# Side-chain swaps in a nanobody against an F420-dependent oxidoreductase

The starting design was a 120-residue nanobody that sat across several strands and adjoining loops of a bacterial PPOX class F420-dependent oxidoreductase of the TIGR03668 family. All structures and binding effects described here were computed, not measured.

Target sequence: MRRRAEEAHVARMATVHPRGWAHLVPIVFVLEGGVLYTSVDAKPKRTPELRRIRNIRSNPQVTVLLDHYDEAWEELWWVRLRGPARILEEGEERARAVALLREKYPQYRDMPPQGAVIAVDVEEWRGWAWRSLQ

Starting nanobody: QVQLQESGGGLVQPGGSLRLSCAASGSDISSFIMGWYRQAPGKQREQVATINGRGSTNYADSVKGRFTISRDNAKNTVYLQMNSLKPEDTAVYYCNAFLLSTSGTMSESWGQGTQVTVSS

Structure prediction before any mutation:
């Protein structure tokens, strides 16, 4: 069965701590050309978001989960994306990702993302939907 | 709607080489994640190699160093160069096209497959 992800506003990103712990945080994101983009907010310099950059530099493998919960369980689904991440601090790819993020999230239109952009090159995916079990 | 047609399979001796081609039609594949998968009798289909729109590649451990995926967007075609073939590589090989759009819509297309047989 073909899997479809509806437009989602929040996903969960997992990165690997050098000691082997999963680091898992919510993200806002955009998708283009097989790449997932999310920004790192530079303002809270001592926050868990800087941990993502450190983890990616140590191990670039990233997992992203998009999901939908509904009290009508027949509407449940999730999609898991995996691939290596790149850190974009400047350049054309970063600028394009920021433009896409500002288009999707009105909150970024007045205050564009100031920090690095994480780019995940999606290499594998897996989906599940409650209805496809029927 | 992307249509995929594989070619280049056949019978080859261990240590030999083959080049598979996947010709796409109906859409430009330059933004797609393209891939090769294989299924041996009695086994589940497994990922062999993928290449995204930026040219980033990934390989199954069992084929690293022996297989090379490439794309020619001008010809709307993806290739799998298979060197140093082993009997364990015997399978039907399938081309896959996966689109991950800005809106989050995902679509997937499969070819019909081409048989590769490695036998002395």
């Amino acid at each position: 069965m073909r899997r479809r992800a509806e437009e989602a506003h929040v996903a969960r990103m997992a990165t690997v701590h050098p000691r082997g712990w999963a680091h898992l945080v919510p993200i806002v994101f955009v998708l283009e050309g097989g790449v997932l983009y999310t920004s790192v907010d530079a303002k809270p310099k001592r926050t868990p978001e800087l941990r993502r950059i450190r983890n990616i530099r140590s191990n670039p493998q990233v997992t992203v989960l998009l999901d939908h919960y509904d009290e009508a369980w027949e509407e449940l689904w999730w999609v898991r994306l995996r691939g290596p991440a790149r850190i974009l601090e400047e350049g054309e790819e970063r600028a394009r990702a920021v433009a896409l993020l500002r288009e999707k999230y009105p909150q970024y239109r007045d205050m564009p993302p100031q920090g690095a952009v994480i780019a995940v090159d999606v290499e594998e995916w897996r989906g599940w939907a409650w209805r496809s079990l029927q | 709607q992307v249509q995929l047609q594989e070619s280049g399979g056949g019978l080859v001796q261990p240590g030999g080489s083959l080049r598979l081609s996947c010709a796409a039609s109906g859409s430009d594949i330059s933004s797609f994640i393209m891939g090769w998968y294989r299924q041996a009798p009695g086994k589940q289909r497994e990922q062999v190699a993928t290449i995204n729109g930026r040219g980033s590649t990934n390989y199954a451990d069992s084929v690293k160093g022996r297989f090379t995926i490439s794309r020619d967007n001008a010809k709307n075609t993806v290739y799998l160069q298979m060197n140093s073939l082993k009997p364990e590589d015997t399978a039907v090989y399938y081309c896959n096209a996966f689109l991950l759009s800005t809106s989050g819509t995902m679509s997937e297309s499969w070819g019909q497959g081409t048989q590769v047989t490695v036998s002395s």

Numbering runs sequentially along each chain, without an antibody scheme. In CDR1, I33 lay against target G34 and V122. CDR2 faced an acidic patch, where N52, R54 and S56 all met target D121, R54 also paired with E93, and N58 rested on E123. In CDR3, F98 and E108 leaned on target W125, L100 on L31, G34 and V122, and M106 on A5 and V79, while T102 made a backbone hydrogen bond to L31. Each variant was built on the best design so far, the baseline, and compared with it.

1. G53Q put a side chain on a CDR2 glycine that only grazed target G33. The result was a predicted loss, and the nanobody could no longer be placed with confidence. There may have been too little room for glutamine beside the target's G33–G34 loop.

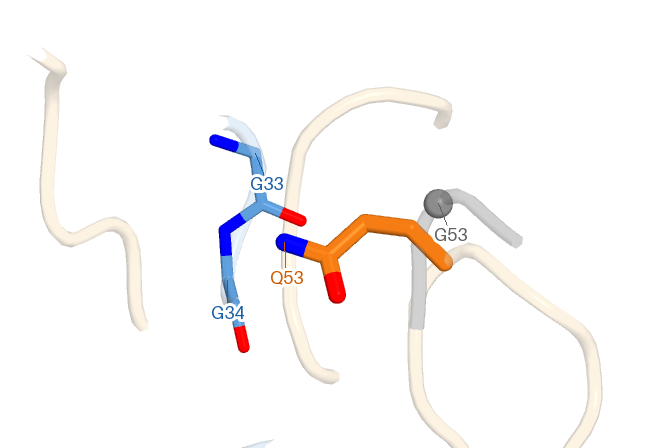
G53Q beside target G33 and G34, with the old side chain in gray, the new one in orange and target residues in blue. Dashes in these pictures mark polar contacts in a single prediction; the description keeps to bonds found in a majority of the models.

2. S56D replaced the CDR2 serine resting on target D121. It brought a predicted loss, with no reliable binding pose. Charge repulsion was a likely cause, since the swap set a carboxylate near target D121 and E123.

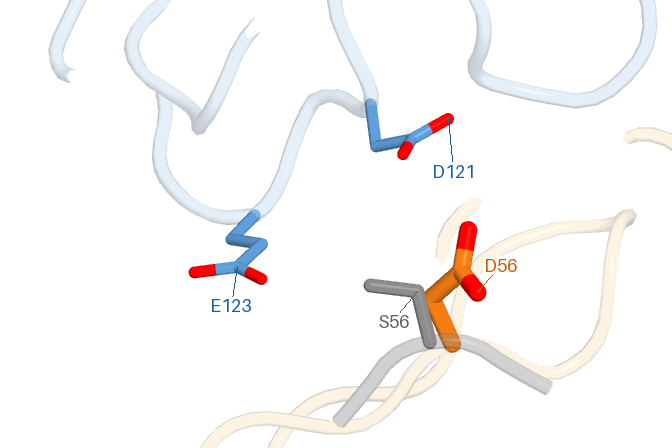
S56D with target D121 and E123.

3. N52F+F98L changed the asparagine that hydrogen-bonded to target D121 and the phenylalanine lying against target W125. Together they gave a predicted loss and left the docking uncertain. A bulky ring facing an acidic patch or a thinner cover on W125 could have been responsible, but the effects could not be separated.

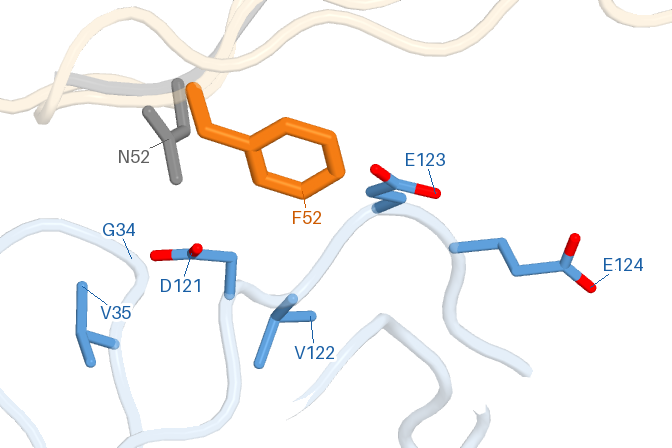
N52F, with the variant laid onto the earlier pose, near target G34, V35 and D121 through E124.

4. S31N lengthened a CDR1 residue that had only brushed target G33 and G34. This was a predicted gain, and the variant became the baseline. N31 now packed against G33, and binder L100 picked up target L81. The larger amide probably closed a small gap at the edge of the interface.

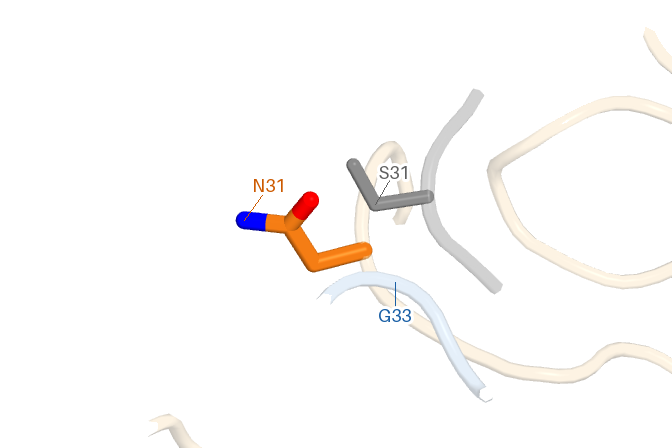
S31N next to target G33.

5. N96R+T102P altered two CDR3 residues: N96, in faint contact with target W125, and T102, which in this baseline lay on target E32. A large predicted loss followed, and no dependable pose emerged. Proline may have distorted the loop where it ran along the target strand, or arginine may have crowded W125; neither swap was tried alone.

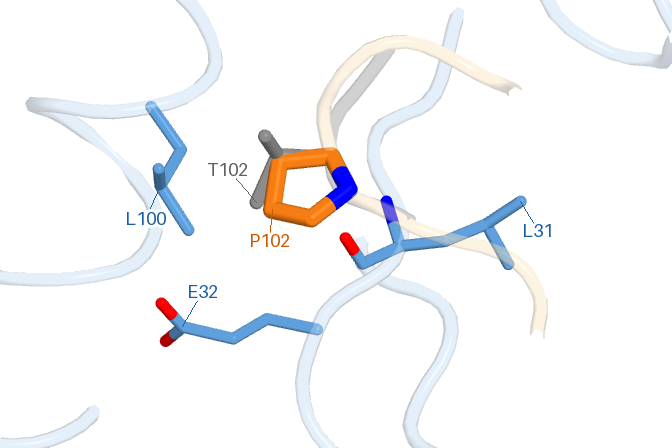
T102P alongside target L31 and E32.

6. F98I exchanged the CDR3 ring on target W125 for a branched aliphatic side chain. The predicted loss was large. With no trustworthy model of the complex, the cause remained a guess: isoleucine may have fitted the tryptophan poorly with the rest of the loop unchanged.

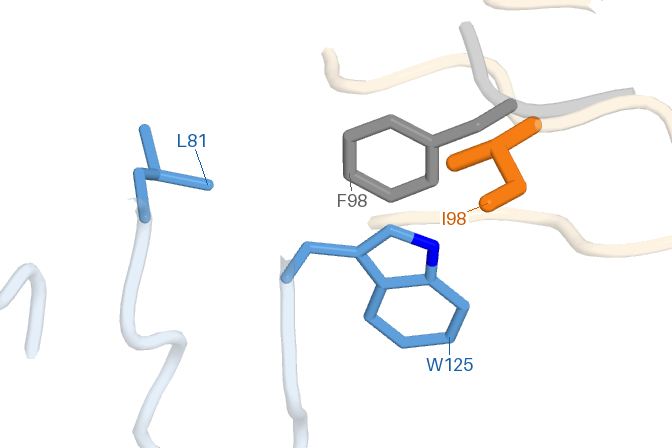
F98I with target L81 and W125.

7. I33H swapped the CDR1 isoleucine that now touched target G34, V122 and W125. It produced a large predicted loss, with the nanobody's position unresolved. This largely nonpolar spot probably offered little to satisfy histidine's ring nitrogens.

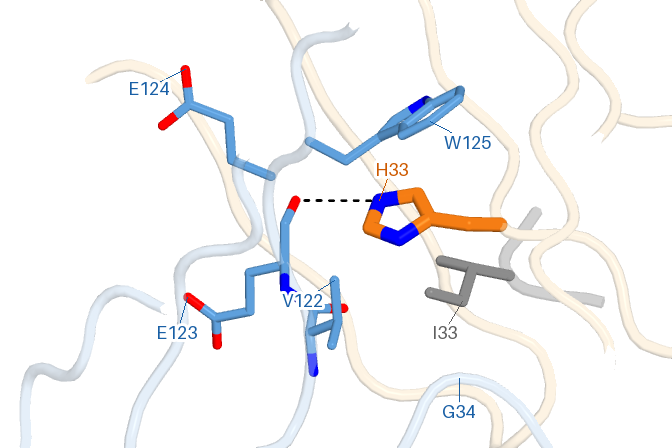
I33H among target G34 and V122 through W125.

8. G53N returned to the CDR2 glycine, whose backbone in this baseline hydrogen-bonded to that of target G33. The variant showed a large predicted loss and did not dock convincingly. Taken with G53Q, this suggested that the close approach of the two backbones depended on glycine's small size or conformational freedom.

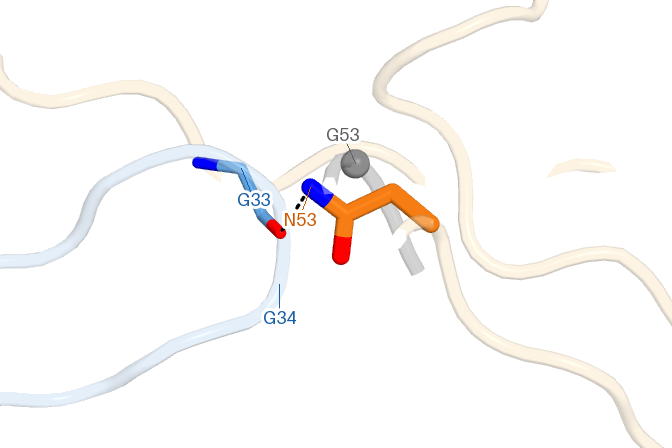
G53N facing target G33 and G34.

9. S56R placed a long, basic side chain where serine had rested on target D121. A large predicted gain made this the new baseline, with S31N retained. R56 formed a salt bridge with D121 and packed against both it and target R86, while binder N52 lost its hydrogen bond to D121. The ion pair and added packing apparently outweighed that loss and the nearby positive charge of R86, a reading consistent with the opposite result for aspartate.

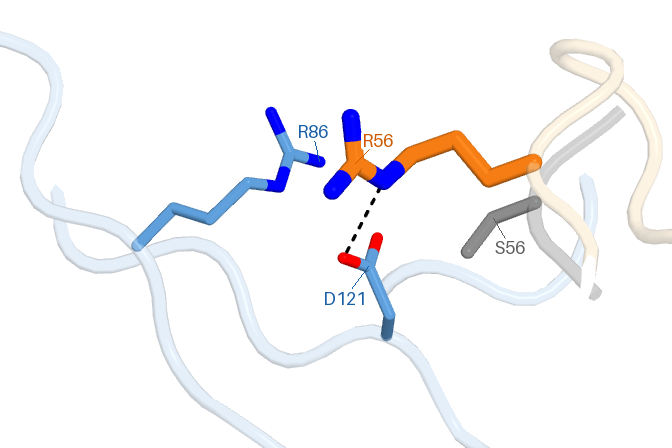
S56R with target R86 and D121.

10. S103I+S107T changed two CDR3 serines, the first without a consistent target contact and the second just reaching target M1. The pair came out as a predicted loss. I103 only skimmed target E6, E7 and W77, and T107 held no lasting contact. Such marginal contacts did not explain the result.

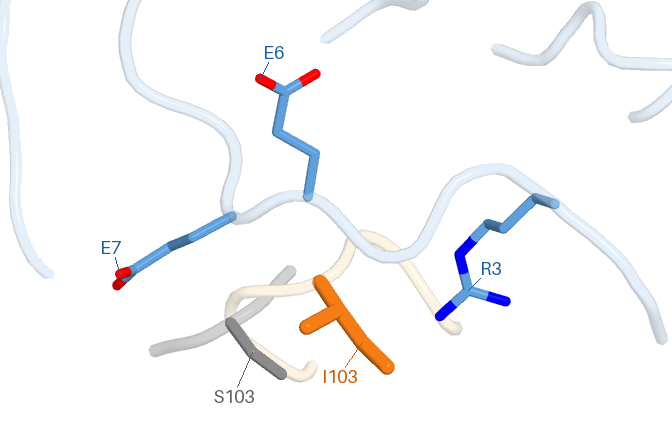
S103I near target R3, E6 and E7, with the old binder laid onto the new pose.

11. N52P+S107G replaced N52, by now only lightly touching target G33, G34, V35 and D121, along with the serine near target M1. The outcome was a large predicted loss, without a credible pose. Since neither old residue made much contact, backbone effects seemed plausible: proline could have bent CDR2, or glycine loosened CDR3.

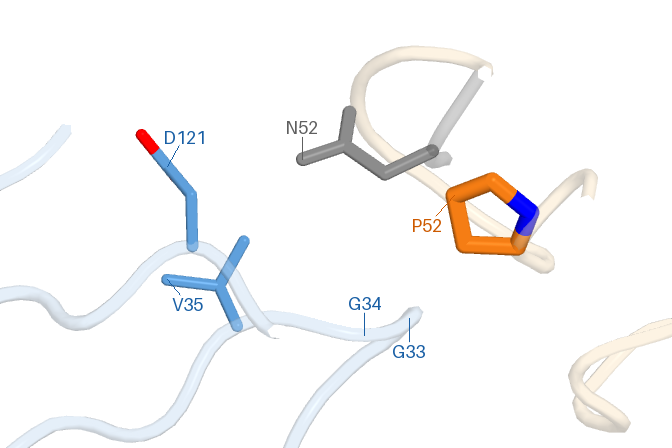
N52P with target G33, G34, V35 and D121.

12. M106W enlarged the CDR3 methionine that lay on target V79. It registered a predicted loss. W106 kept V79 and added packing and a backbone hydrogen bond with target R3, and binder F98 reached target L81. However, binder T102 and E108 lost their packing on target E32 and W125, respectively, so accommodating the indole may have cost more than it returned.

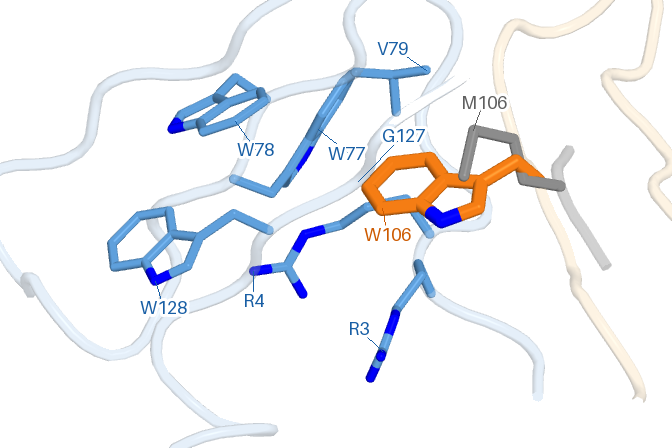
M106W with nearby target residues, including R3, W77, V79 and G127.

13. R54H removed the CDR2 arginine that now formed salt bridges with E92 and E93 on a target helix. Predicted binding was essentially unchanged, and the baseline kept its arginine. H54 packed on target G33 and V35 and hydrogen-bonded to the backbone of E32, while binder F98 gained target L81. These contacts seemingly made up for the missing ion pairs.

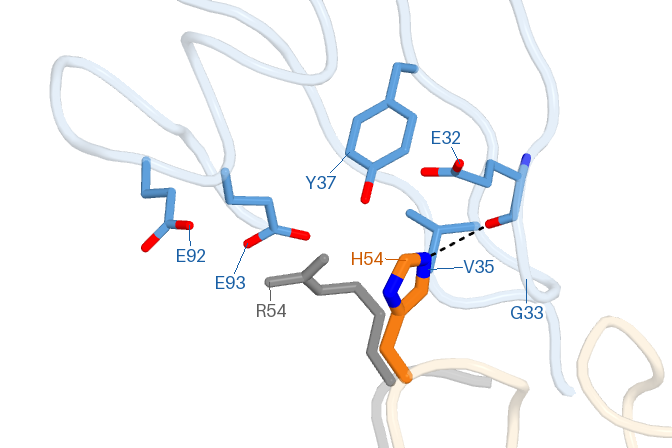
R54H amid target E32, G33, V35, E92 and E93.

14. F98V+M106W shrank the residue on target W125 and enlarged the one on target V79. The combination yielded a predicted gain, and both swaps entered the baseline. The pose shifted: V98 stayed on W125, binder L100 joined it, and W106 lay along target W125, R126 and G127. Binder Q47 and E108 gave up hydrogen bonds to the target's E123 backbone and W125, respectively, and T102 left target E32. Because M106W alone had been a predicted loss, the smaller residue at 98 may have let the indole settle differently, although F98V was never tried by itself.

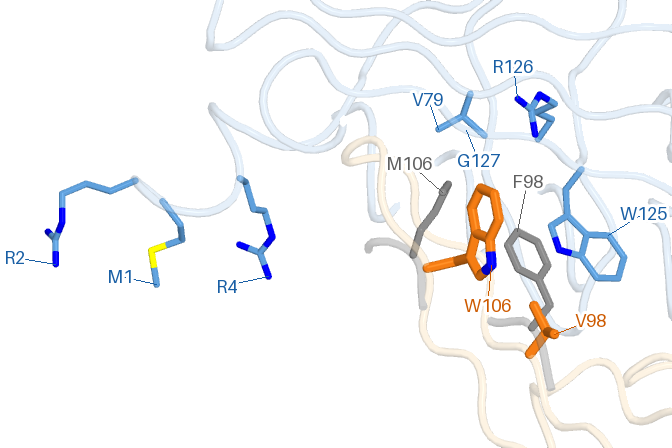
F98V+M106W with target residues including V79, W125, R126 and G127.

15. R54V+L100Y changed the arginine that paired with target E92 and E93 and touched V35, plus the leucine seated on target V122 and W125. This led to a large predicted loss, and no well-defined complex. Valine could offer neither arginine's salt bridges nor a side-chain hydrogen bond as histidine can, and tyrosine may have been too bulky for the leucine's site. Either or both could have mattered.

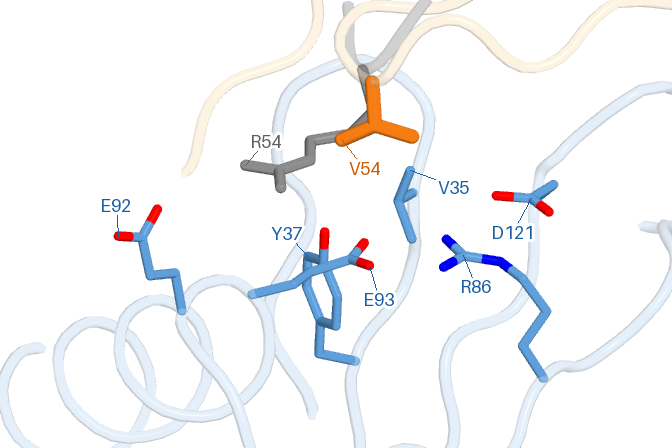
R54V with surrounding target residues, including V35, E92 and E93.

The best design was variant 14, carrying S31N+S56R+F98V+M106W. It showed a large predicted gain over the start, and its interface was modelled with confidence.

Final nanobody: QVQLQESGGGLVQPGGSLRLSCAASGSDISNFIMGWYRQAPGKQREQVATINGRGRTNYADSVKGRFTISRDNAKNTVYLQMNSLKPEDTAVYYCNAVLLSTSGTWSESWGQGTQVTVSS

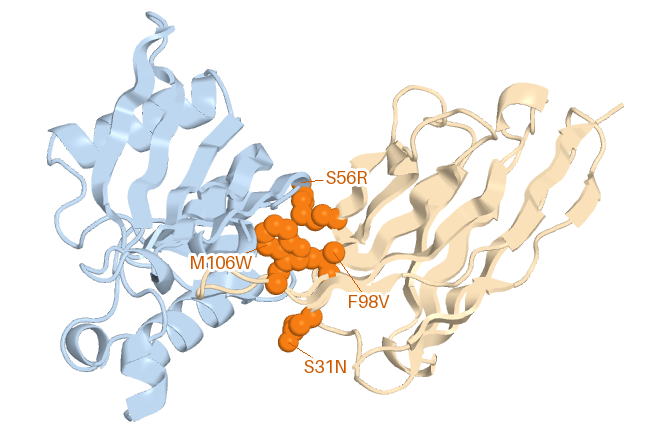
The final complex, with the target in pale blue, the nanobody in pale orange and side chains that differ from the start as orange spheres.

The predictions favored a binder that met three parts of this target. At the target's G33–G34 loop, they favored a close fit from binder N31, a nonpolar I33 and a glycine at 53 that allowed the backbones to meet. At the acidic patch, they favored arginine at binder 56 to pair with target D121, with N58 resting on target E123. Binder position 54 accepted either arginine, reaching target E92 and E93, or histidine with a different set of contacts.

Around target W125, the preference was for hydrophobic packing from binder I33, V98, L100 and W106, with T102 nearby against target F29, L31 and L66. Positions 98 and 106 were best chosen together. The single swaps to avoid were aspartate at 56, histidine at 33, an amide side chain at 53, and isoleucine at 98 or tryptophan at 106 on their own. Proline at 52 or 102, valine at 54 and tyrosine at 100 were also disfavored, though only on the evidence of paired swaps.